Engineer: The target is an Imm45 family immunity protein from Acinetobacter: MNWSKLVDNPNIRIQRGMLFKFEKKYPFKEEVIMMTCEEGFNPFGLGLISLTGAQAGDNMYTLFPNEATRNGLMSKSLIENWNEWVYPNCNINEVMIHEGLSAHEL

The starting binder is a nanobody, numbered sequentially: QVQLQESGGGLVQPGGSLRLSCAASGDISKALMLGWYRQSPGKQRELVATILKYGGKDHVYSVKGRFTISRENAKNAWYLQMNSLKPEDTGVYYCHAQYSEEDQSWGQGTQVTVSS

Structure prediction before any mutation:
Amino acid sequence: MNWSKLVDNPNIRIQRGMLFKFEKKYPFKEEVIMMTCEEGFNPFGLGLISLTGAQAGDNMYTLFPNEATRNGLMSKSLIENWNEWVYPNCNINEVMIHEGLSAHEL
Amino acid sequence: QVQLQESGGGLVQPGGSLRLSCAASGDISKALMLGWYRQSPGKQRELVATILKYGGKDHVYSVKGRFTISRENAKNAWYLQMNSLKPEDTGVYYCHAQYSEEDQSWGQGTQVTVSS
């Protein structure tokens, strides 16, 4: 149940409930945590919702392209496309992933 | 370099609304980030809101619940809807587009004045 670098985990399937922690550099300079979330009426709908910051709890922050999620999204694809899909001013080597919180950890 | 032109600024009473528009000379669908910034007299230009290529929106706490950013790729334009305006929102508003770290563009600014 520990944070690890996303780039050190290139062969895992991205599943709902996983968490990502990273710094939005220019212009925000703010560390954020986001959670992988499904989009209800879209069978391929997978994206991120913000858990921290001014957008916490708002609508889906971003949706990954359907072609990337159609047969399951692998972390390698997310690593390669992070700047377009999630945030462009980000150091991918600093992005942390967590498999998901449990009630024990809260 | 893509050229940007703001419109929609003006004078409005506290509690009022304005809608800013940014028109771009080029294809904004390829922009990684589009934004709105503002500069009050005697202060540094500050971020207001951003919208990303795949729709991710963000904003600063001071405008939470009051300002909404949106984009229309087909019109090469993006917008800032400003509701519940306060005197503290007074300033020059600039639109911004980032296509890469090295390829960024700014508009010339539009004045927004919130005063009784």
């Amino acid at each position: 149940m520990n944070w690890s670098k996303l780039v050190d985990n290139p062969n895992i399937r991205i599943q709902r409930g996983m968490l990502f922690k990273f710094e939005k550099k220019y212009p925000f300079k703010e560390e954020v945590i986001m959670m992988t979330c499904e989009e209800g009426f879209n069978p391929f709908g997978l994206g991120l919702i913000s858990l921290t910051g001014a957008q916490a709890g708002d609508n889906m922050y971003t949706l990954f392209p359907n072609e990337a999620t159609r047969n399951g999204l692998m972390s390698k694809s997310l690593i390669e496309n992070w700047n377009e899909w999630v945030y462009p001013n980000c150091n991918i080597n600093e992005v942390m992933i967590h498999e998901g919180l449990s009630a024990h950890e809260l | 370099q893509v050229q940007l032109q703001e419109s929609g600024g003006g004078l409005v009473q506290p509690g009022g609304s304005l809608r800013l528009s940014c028109a771009a000379s080029g294809d904004i669908s390829k922009a990684l980030m589009l934004g709105w910034y503002r500069q009050s007299p005697g202060k540094q230009r500050e971020l207001v809101a951003t919208i990303l290529k795949y729709g991710g929106k963000d904003h600063v706490y001071s405008v939470k619940g009051r300002f909404t950013i949106s984009r229309e790729n087909a019109k090469n334009a993006w917008y800032l809807q400003m509701n519940s305006l306060k005197p503290e929102d007074t300033g020059v508003y600039y639109c911004h587009a980032q296509y890469s770290e090295e390829d960024q563009s700014w508009g010339q600014g539009t004045q927004v004045t919130v005063s009784s």

Analyst: All structures and binding effects here are computed estimates, untested by experiment.

Engineer: The first trial is p.Leu52Met/p.Gly56Val, in the binder's CDR2. Leu52 rests against target Tyr61, Tyr87 and Pro88, and Gly56 makes a backbone-to-backbone hydrogen bond with target Tyr61. Does the pair hurt binding?

Analyst: Yes, predicted binding suffers badly, and no reliable docked structure emerges. Valine may crowd the close backbone approach, but methionine could contribute too. The starting design remains the template for further edits.

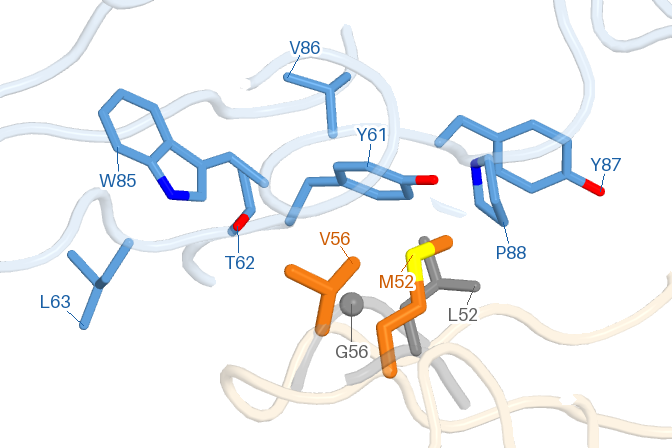
Binder edits p.Leu52Met/p.Gly56Val near target Tyr61, Tyr87 and Pro88, with old side chains gray, new ones orange and target residues blue. Each close-up shows one of several predicted models, with close polar atoms joined by dashes; a bond that most other predictions lack is treated as absent in the text.

Engineer: Is binding diminished with p.Gly56Leu alone, replacing that same hydrogen-bonding glycine?

Analyst: Yes, greatly, in the prediction, with no dependable pose. This edit suffices for the loss, suggesting little room where the two backbones meet.

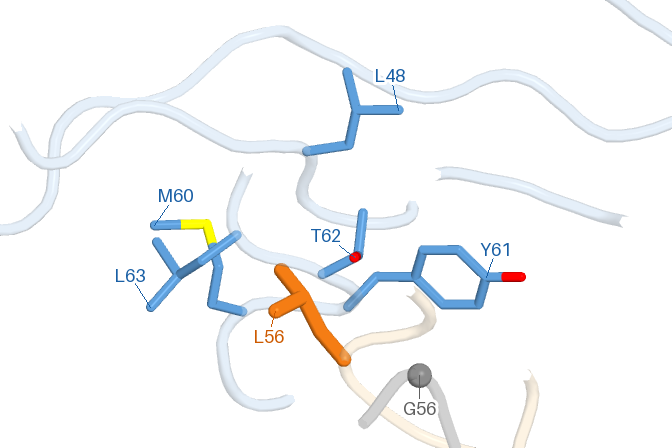
The p.Gly56Leu variant overlaid on the template's pose, near target Met60, Tyr61 and Thr62.

Engineer: Binder Lys57, next door, only grazes target Gln55 and Tyr61. So if I introduce p.Gly56Trp/p.Lys57Met, does binding go down?

Analyst: Yes, it is expected to drop, though less steeply. Placement is again uncertain. Tryptophan plausibly crowds the target's strand, but no contacts explain the milder loss.

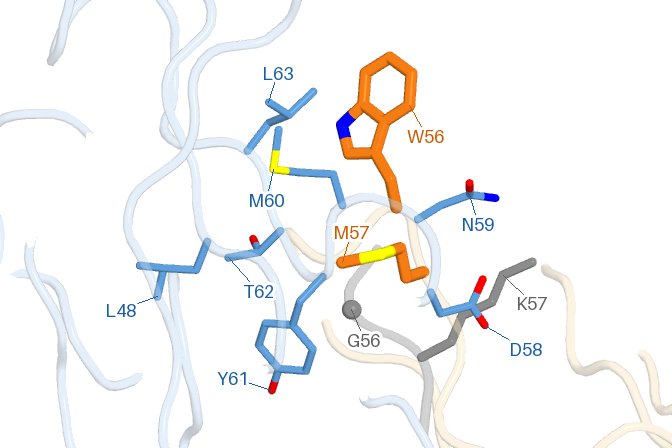
The p.Gly56Trp/p.Lys57Met variant overlaid on the template's pose, near target Asn59, Met60 and Tyr61.

Engineer: Binder Asp58 forms a salt bridge with target Lys24 and touches Phe28 and Gln55. True or false: p.Leu52Phe/p.Asp58Ser, which also replaces the leucine beside target Pro88, strengthens binding.

Analyst: False; modelled binding gets much weaker, without a credible pose. Serine gives up the charge pairing and phenylalanine adds bulk, so either could be responsible.

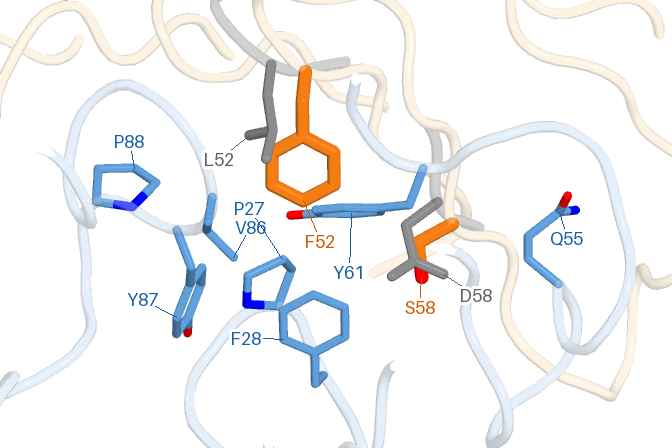
Edits p.Leu52Phe/p.Asp58Ser near target Phe28, Gln55, Tyr87 and Pro88.

Engineer: Binder Lys53 pairs with target Glu84. Does p.Lys53His/p.Gly56Ile, changing both it and the glycine, hurt binding?

Analyst: Yes, severely, by prediction, and the binder finds no settled position. Mostly neutral histidine would weaken the charge pair, but isoleucine's bulk at 56 could be explanation enough.

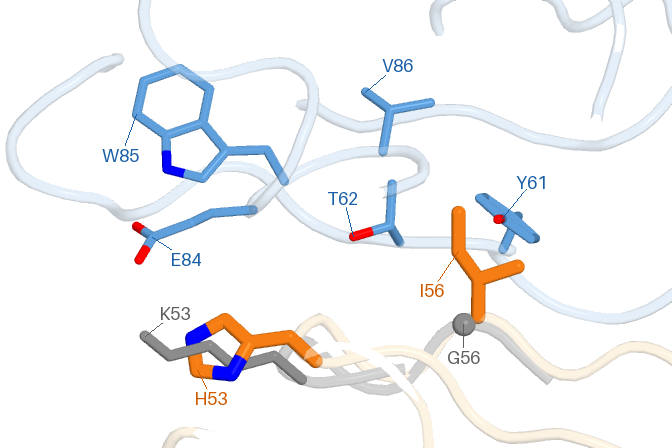
The p.Lys53His/p.Gly56Ile variant overlaid on the template's pose, near target Tyr61 and Glu84.

Engineer: Thr50, in the binder's CDR2, leans on target Phe28. Is binding diminished in the p.Thr50Ser/p.Gly56Lys variant?

Analyst: Yes, computed binding falls sharply, and the pose is unreliable. Serine lacks a methyl group that may help cover Phe28, while lysine puts another long side chain at 56. Their effects cannot be separated.

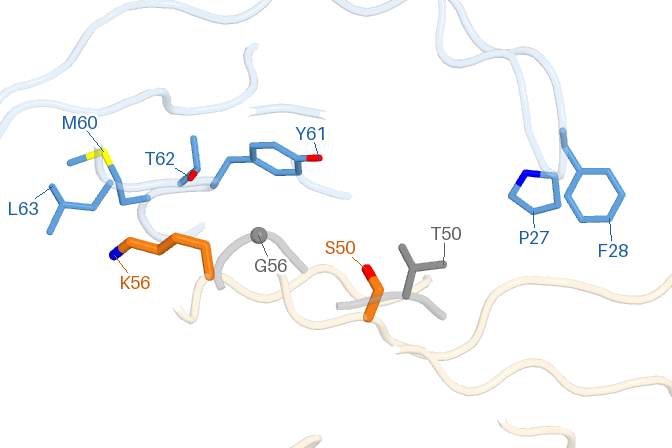
Edits p.Thr50Ser/p.Gly56Lys near target Phe28 and Tyr61.

Engineer: Gln104, in the binder's CDR3, just brushes target Tyr26. If I combine it with the glycine site in p.Gly56Phe/p.Gln104Tyr, does binding go down?

Analyst: Yes, steeply in the model, with no trustworthy complex. Crowding at 56 is again the likely cause, which leaves tyrosine at 104 unjudged.

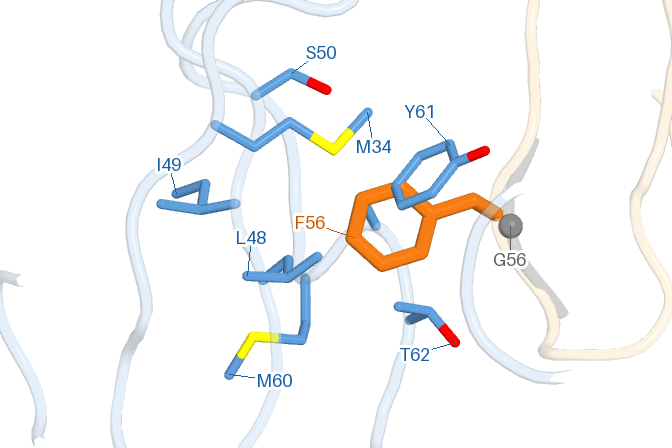
Edit p.Gly56Phe overlaid on the template's pose, near target Leu48, Met60 and Tyr61.

Engineer: Binder Gly55 has only slight contact with target Tyr61, as does CDR3's His96 with target Tyr26. True or false: p.Gly55Arg/p.His96Phe strengthens binding.

Analyst: False; predicted binding is far weaker, and docking is uncertain. The old contacts don't explain that. Perhaps the CDR2 turn needs glycine's flexibility, though neither edit is isolated.

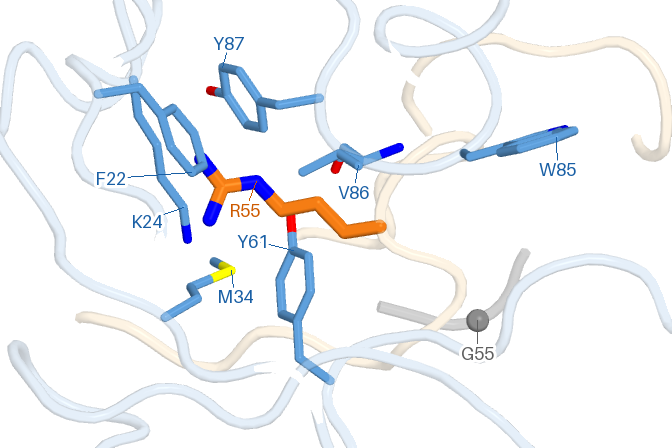
Edit p.Gly55Arg overlaid on the template's pose, near target Tyr61, Trp85 and Tyr87.

Engineer: Both binder Thr50 and Asp58 touch target Phe28, and Asp58 pairs with target Lys24. Does p.Thr50Asp/p.Asp58Lys hurt binding?

Analyst: Yes, the expected loss is large, with no convincing pose. Lysine would face a like charge, and aspartate would bring a charge against an aromatic ring. Both seem unfavorable, so the template is still the starting design.

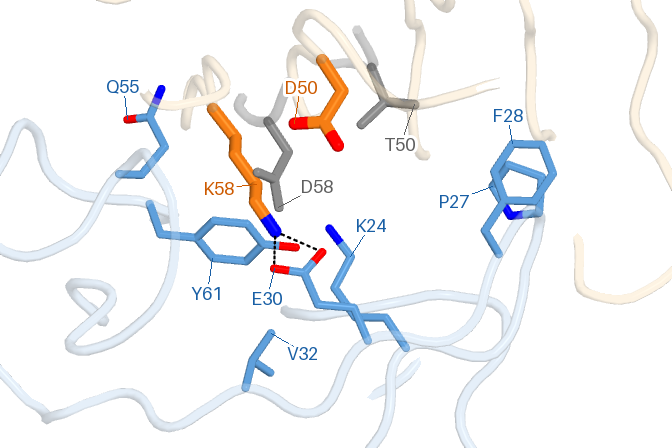
Edits p.Thr50Asp/p.Asp58Lys near target Lys24, Pro27 and Phe28.

Engineer: His59, in the binder's CDR2, touches and hydrogen-bonds to target Gln55 and Ala54, the latter through Ala54's backbone. Gln104 skims target Tyr26. Is binding diminished with p.His59Tyr/p.Gln104His?

Analyst: No; it is predicted to be enhanced, and this becomes the template. Tyr59 has just a backbone hydrogen bond to target Gln55, while His104 settles against target Tyr26. Binder Asp58 now touches and hydrogen-bonds to target Tyr61, and the binder's own Tyr61 bonds to the backbone of target Ala54. Ring-to-ring contact at 104 or the readjusted CDR2 could account for the gain.

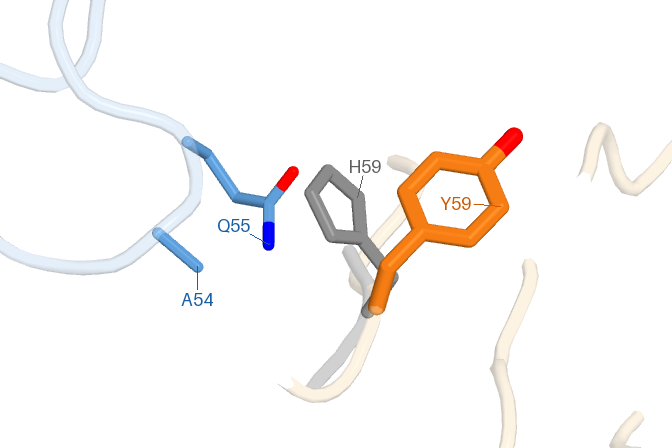
Edit p.His59Tyr near target Ala54 and Gln55.

Engineer: So if I introduce p.Thr50Ser/p.Tyr59Lys, changing binder residues that meet target Phe28 and Gln55 respectively, does binding go down?

Analyst: Yes, it drops heavily in the prediction, and no pose is dependable. Serine at 50 has now appeared in two large losses, but never alone. Losing the ring at 59 may matter as much.

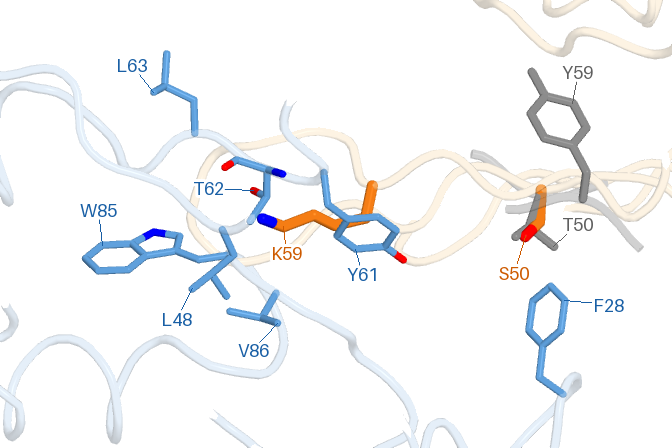
The p.Thr50Ser/p.Tyr59Lys variant overlaid on the template's pose, near target Phe28 and Tyr61.

Engineer: Binder Lys57 still hardly reaches target Gln55 and Tyr61. True or false: p.Lys57Ala strengthens binding.

Analyst: False; computed binding gets weaker. Alanine only grazes Gln55, binder Leu52 leaves target Pro88, and binder Asp58 loses its contacts with target Tyr61. The lysine may help position its neighbors, so it stays.

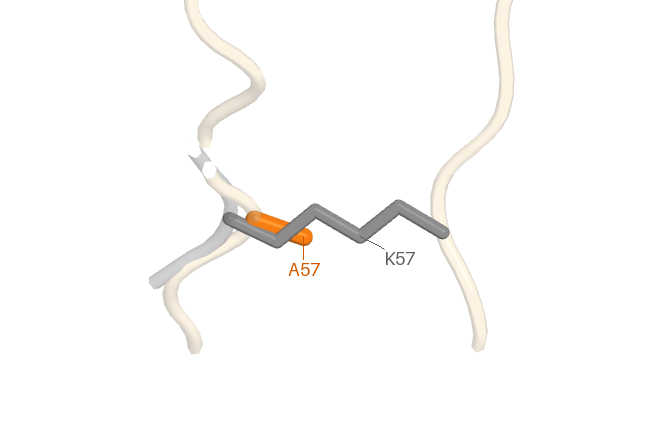
Edit p.Lys57Ala, with no target residue close enough to be drawn.

Engineer: Binder Leu52 lies against target Tyr61, Tyr87 and Pro88, and Gly56 bonds to that Tyr61's backbone. Does p.Leu52Thr/p.Gly56Ala hurt binding?

Analyst: No, it is predicted to help, and both edits join the template. Thr52 keeps only the Pro88 contact, and Ala56 rests on target Tyr61 in place of the backbone bond. Binder Asp58 gains a hydrogen bond to target Gln55, while binder Lys53 loses its salt bridge to Glu84. A methyl apparently fits where larger groups did not, perhaps because threonine frees space, but neither edit appears alone.

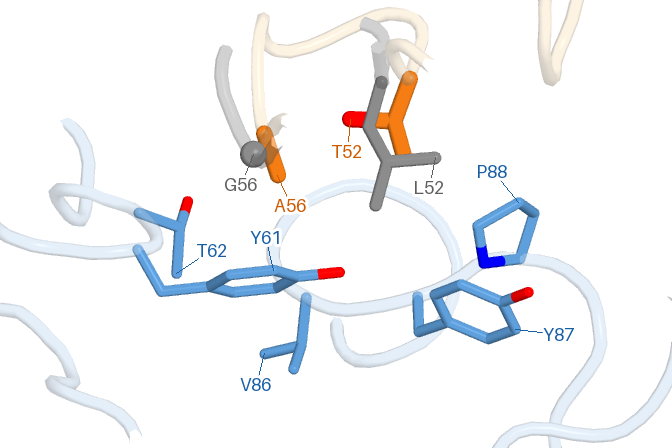
Edits p.Leu52Thr/p.Gly56Ala near target Tyr61, Tyr87 and Pro88.

Engineer: Binder His96 now sits against target Tyr26. Is binding diminished in the p.His96Arg variant?

Analyst: Yes, diminished in the model, so histidine stays. Arginine touches Tyr26 and adds a hydrogen bond to it, so the contacts don't explain the loss. A compact, polar ring may simply suit this spot better.

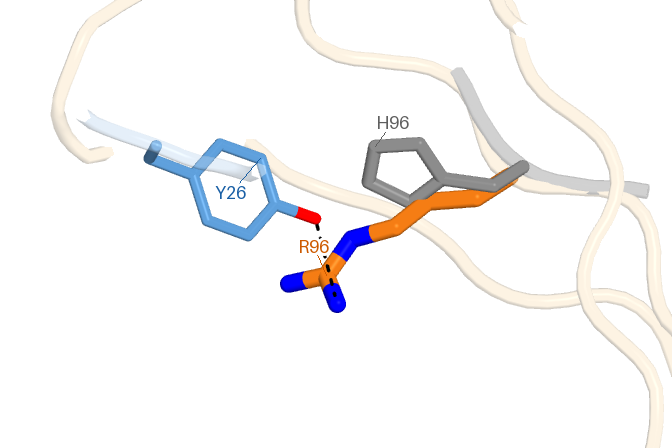
Edit p.His96Arg beside target Tyr26.

Engineer: Binder Asp58 now engages target Lys24, Phe28, Gln55 and Tyr61, while Lys57 stays at the fringe. If I introduce p.Lys57Asn/p.Asp58Gly, does binding go down?

Analyst: Yes, predicted binding plunges, and the template stands. Asn57 makes a backbone hydrogen bond to target Gln55, but Gly58 scarcely meets Phe28 and Gln55. Binder Thr52 leaves target Pro88, although Thr50 reaches target Pro27 and Lys53 regains Glu84. Losing the aspartate's network probably dominates, but replacing Lys57 may cost something too.

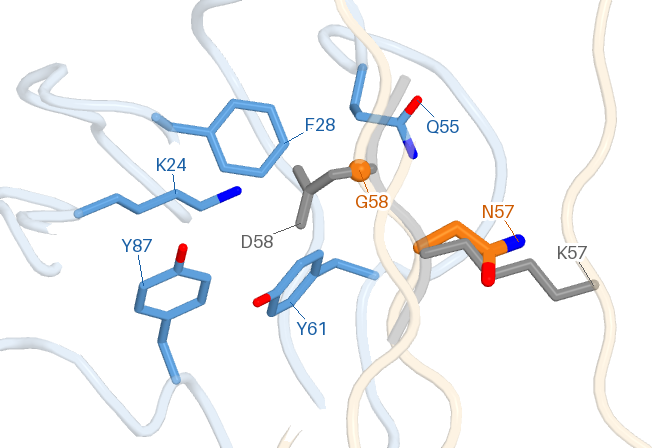
Edits p.Lys57Asn/p.Asp58Gly near target Lys24, Phe28, Gln55 and Tyr61.

Engineer: Tyr54, in the binder's CDR2, lies against target Pro65 and Trp85. True or false: p.Tyr54Trp strengthens binding.

Analyst: True, modelled binding improves, and the edit is kept. Tryptophan retains both contacts, reaches target Glu84 and hydrogen-bonds to the backbone of target Leu63. Its broader ring probably covers this patch better, with the indole NH as a likely donor.

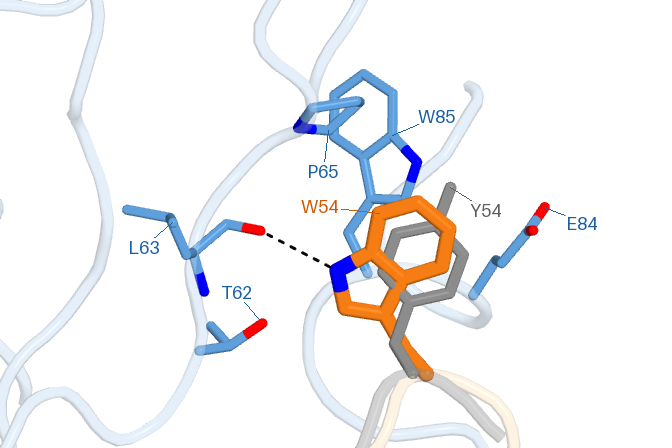
Edit p.Tyr54Trp near target Leu63, Pro65, Glu84 and Trp85.

Engineer: Which design is best overall?

Analyst: The one carrying p.Leu52Thr/p.Tyr54Trp/p.Gly56Ala/p.His59Tyr/p.Gln104His, which has a confidently modelled interface and is predicted to bind far better than the start: QVQLQESGGGLVQPGGSLRLSCAASGDISKALMLGWYRQSPGKQRELVATITKWGAKDYVYSVKGRFTISRENAKNAWYLQMNSLKPEDTGVYYCHAQYSEEDHSWGQGTQVTVSS

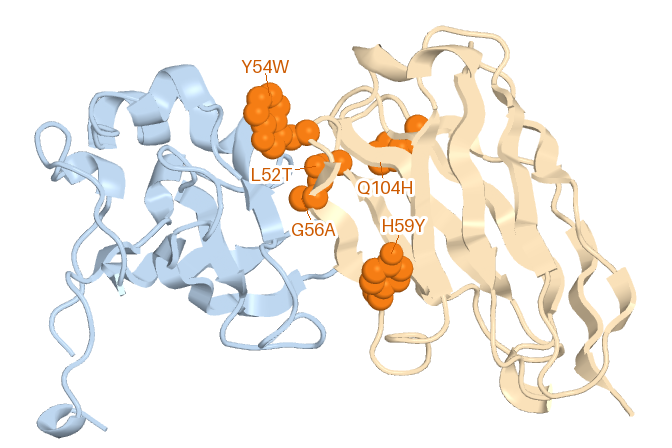
The whole final complex, with the target pale blue, the binder pale orange and side chains that differ from the start as orange spheres.

Engineer: What does this target want from a binder?

Analyst: The predictions favor an interface centered on CDR2: tryptophan at 54 against target Pro65 and Trp85, and aspartate at 58 pairing with target Lys24 and bonding to target Tyr61. They also favor alanine at 56 together with threonine at 52, and tyrosine at 59 together with histidine at 104.

Around that center, binder Tyr37, His96 and His104 offer polar rings to target Tyr26. Binder Leu47 and Thr50 cover target Phe28, Leu32 and Met33 give nonpolar contact to target Pro88, and Gln98 bonds to target Asn89. The binder's framework Tyr61 and Lys64 bond to the target backbone at Gly53 and Ala54.

The predictions argue against anything larger than alanine at 56, alanine at 57 and arginine at 96. Replacing Thr50, Gly55 or Asp58 also looks risky, though those positions change only in paired edits.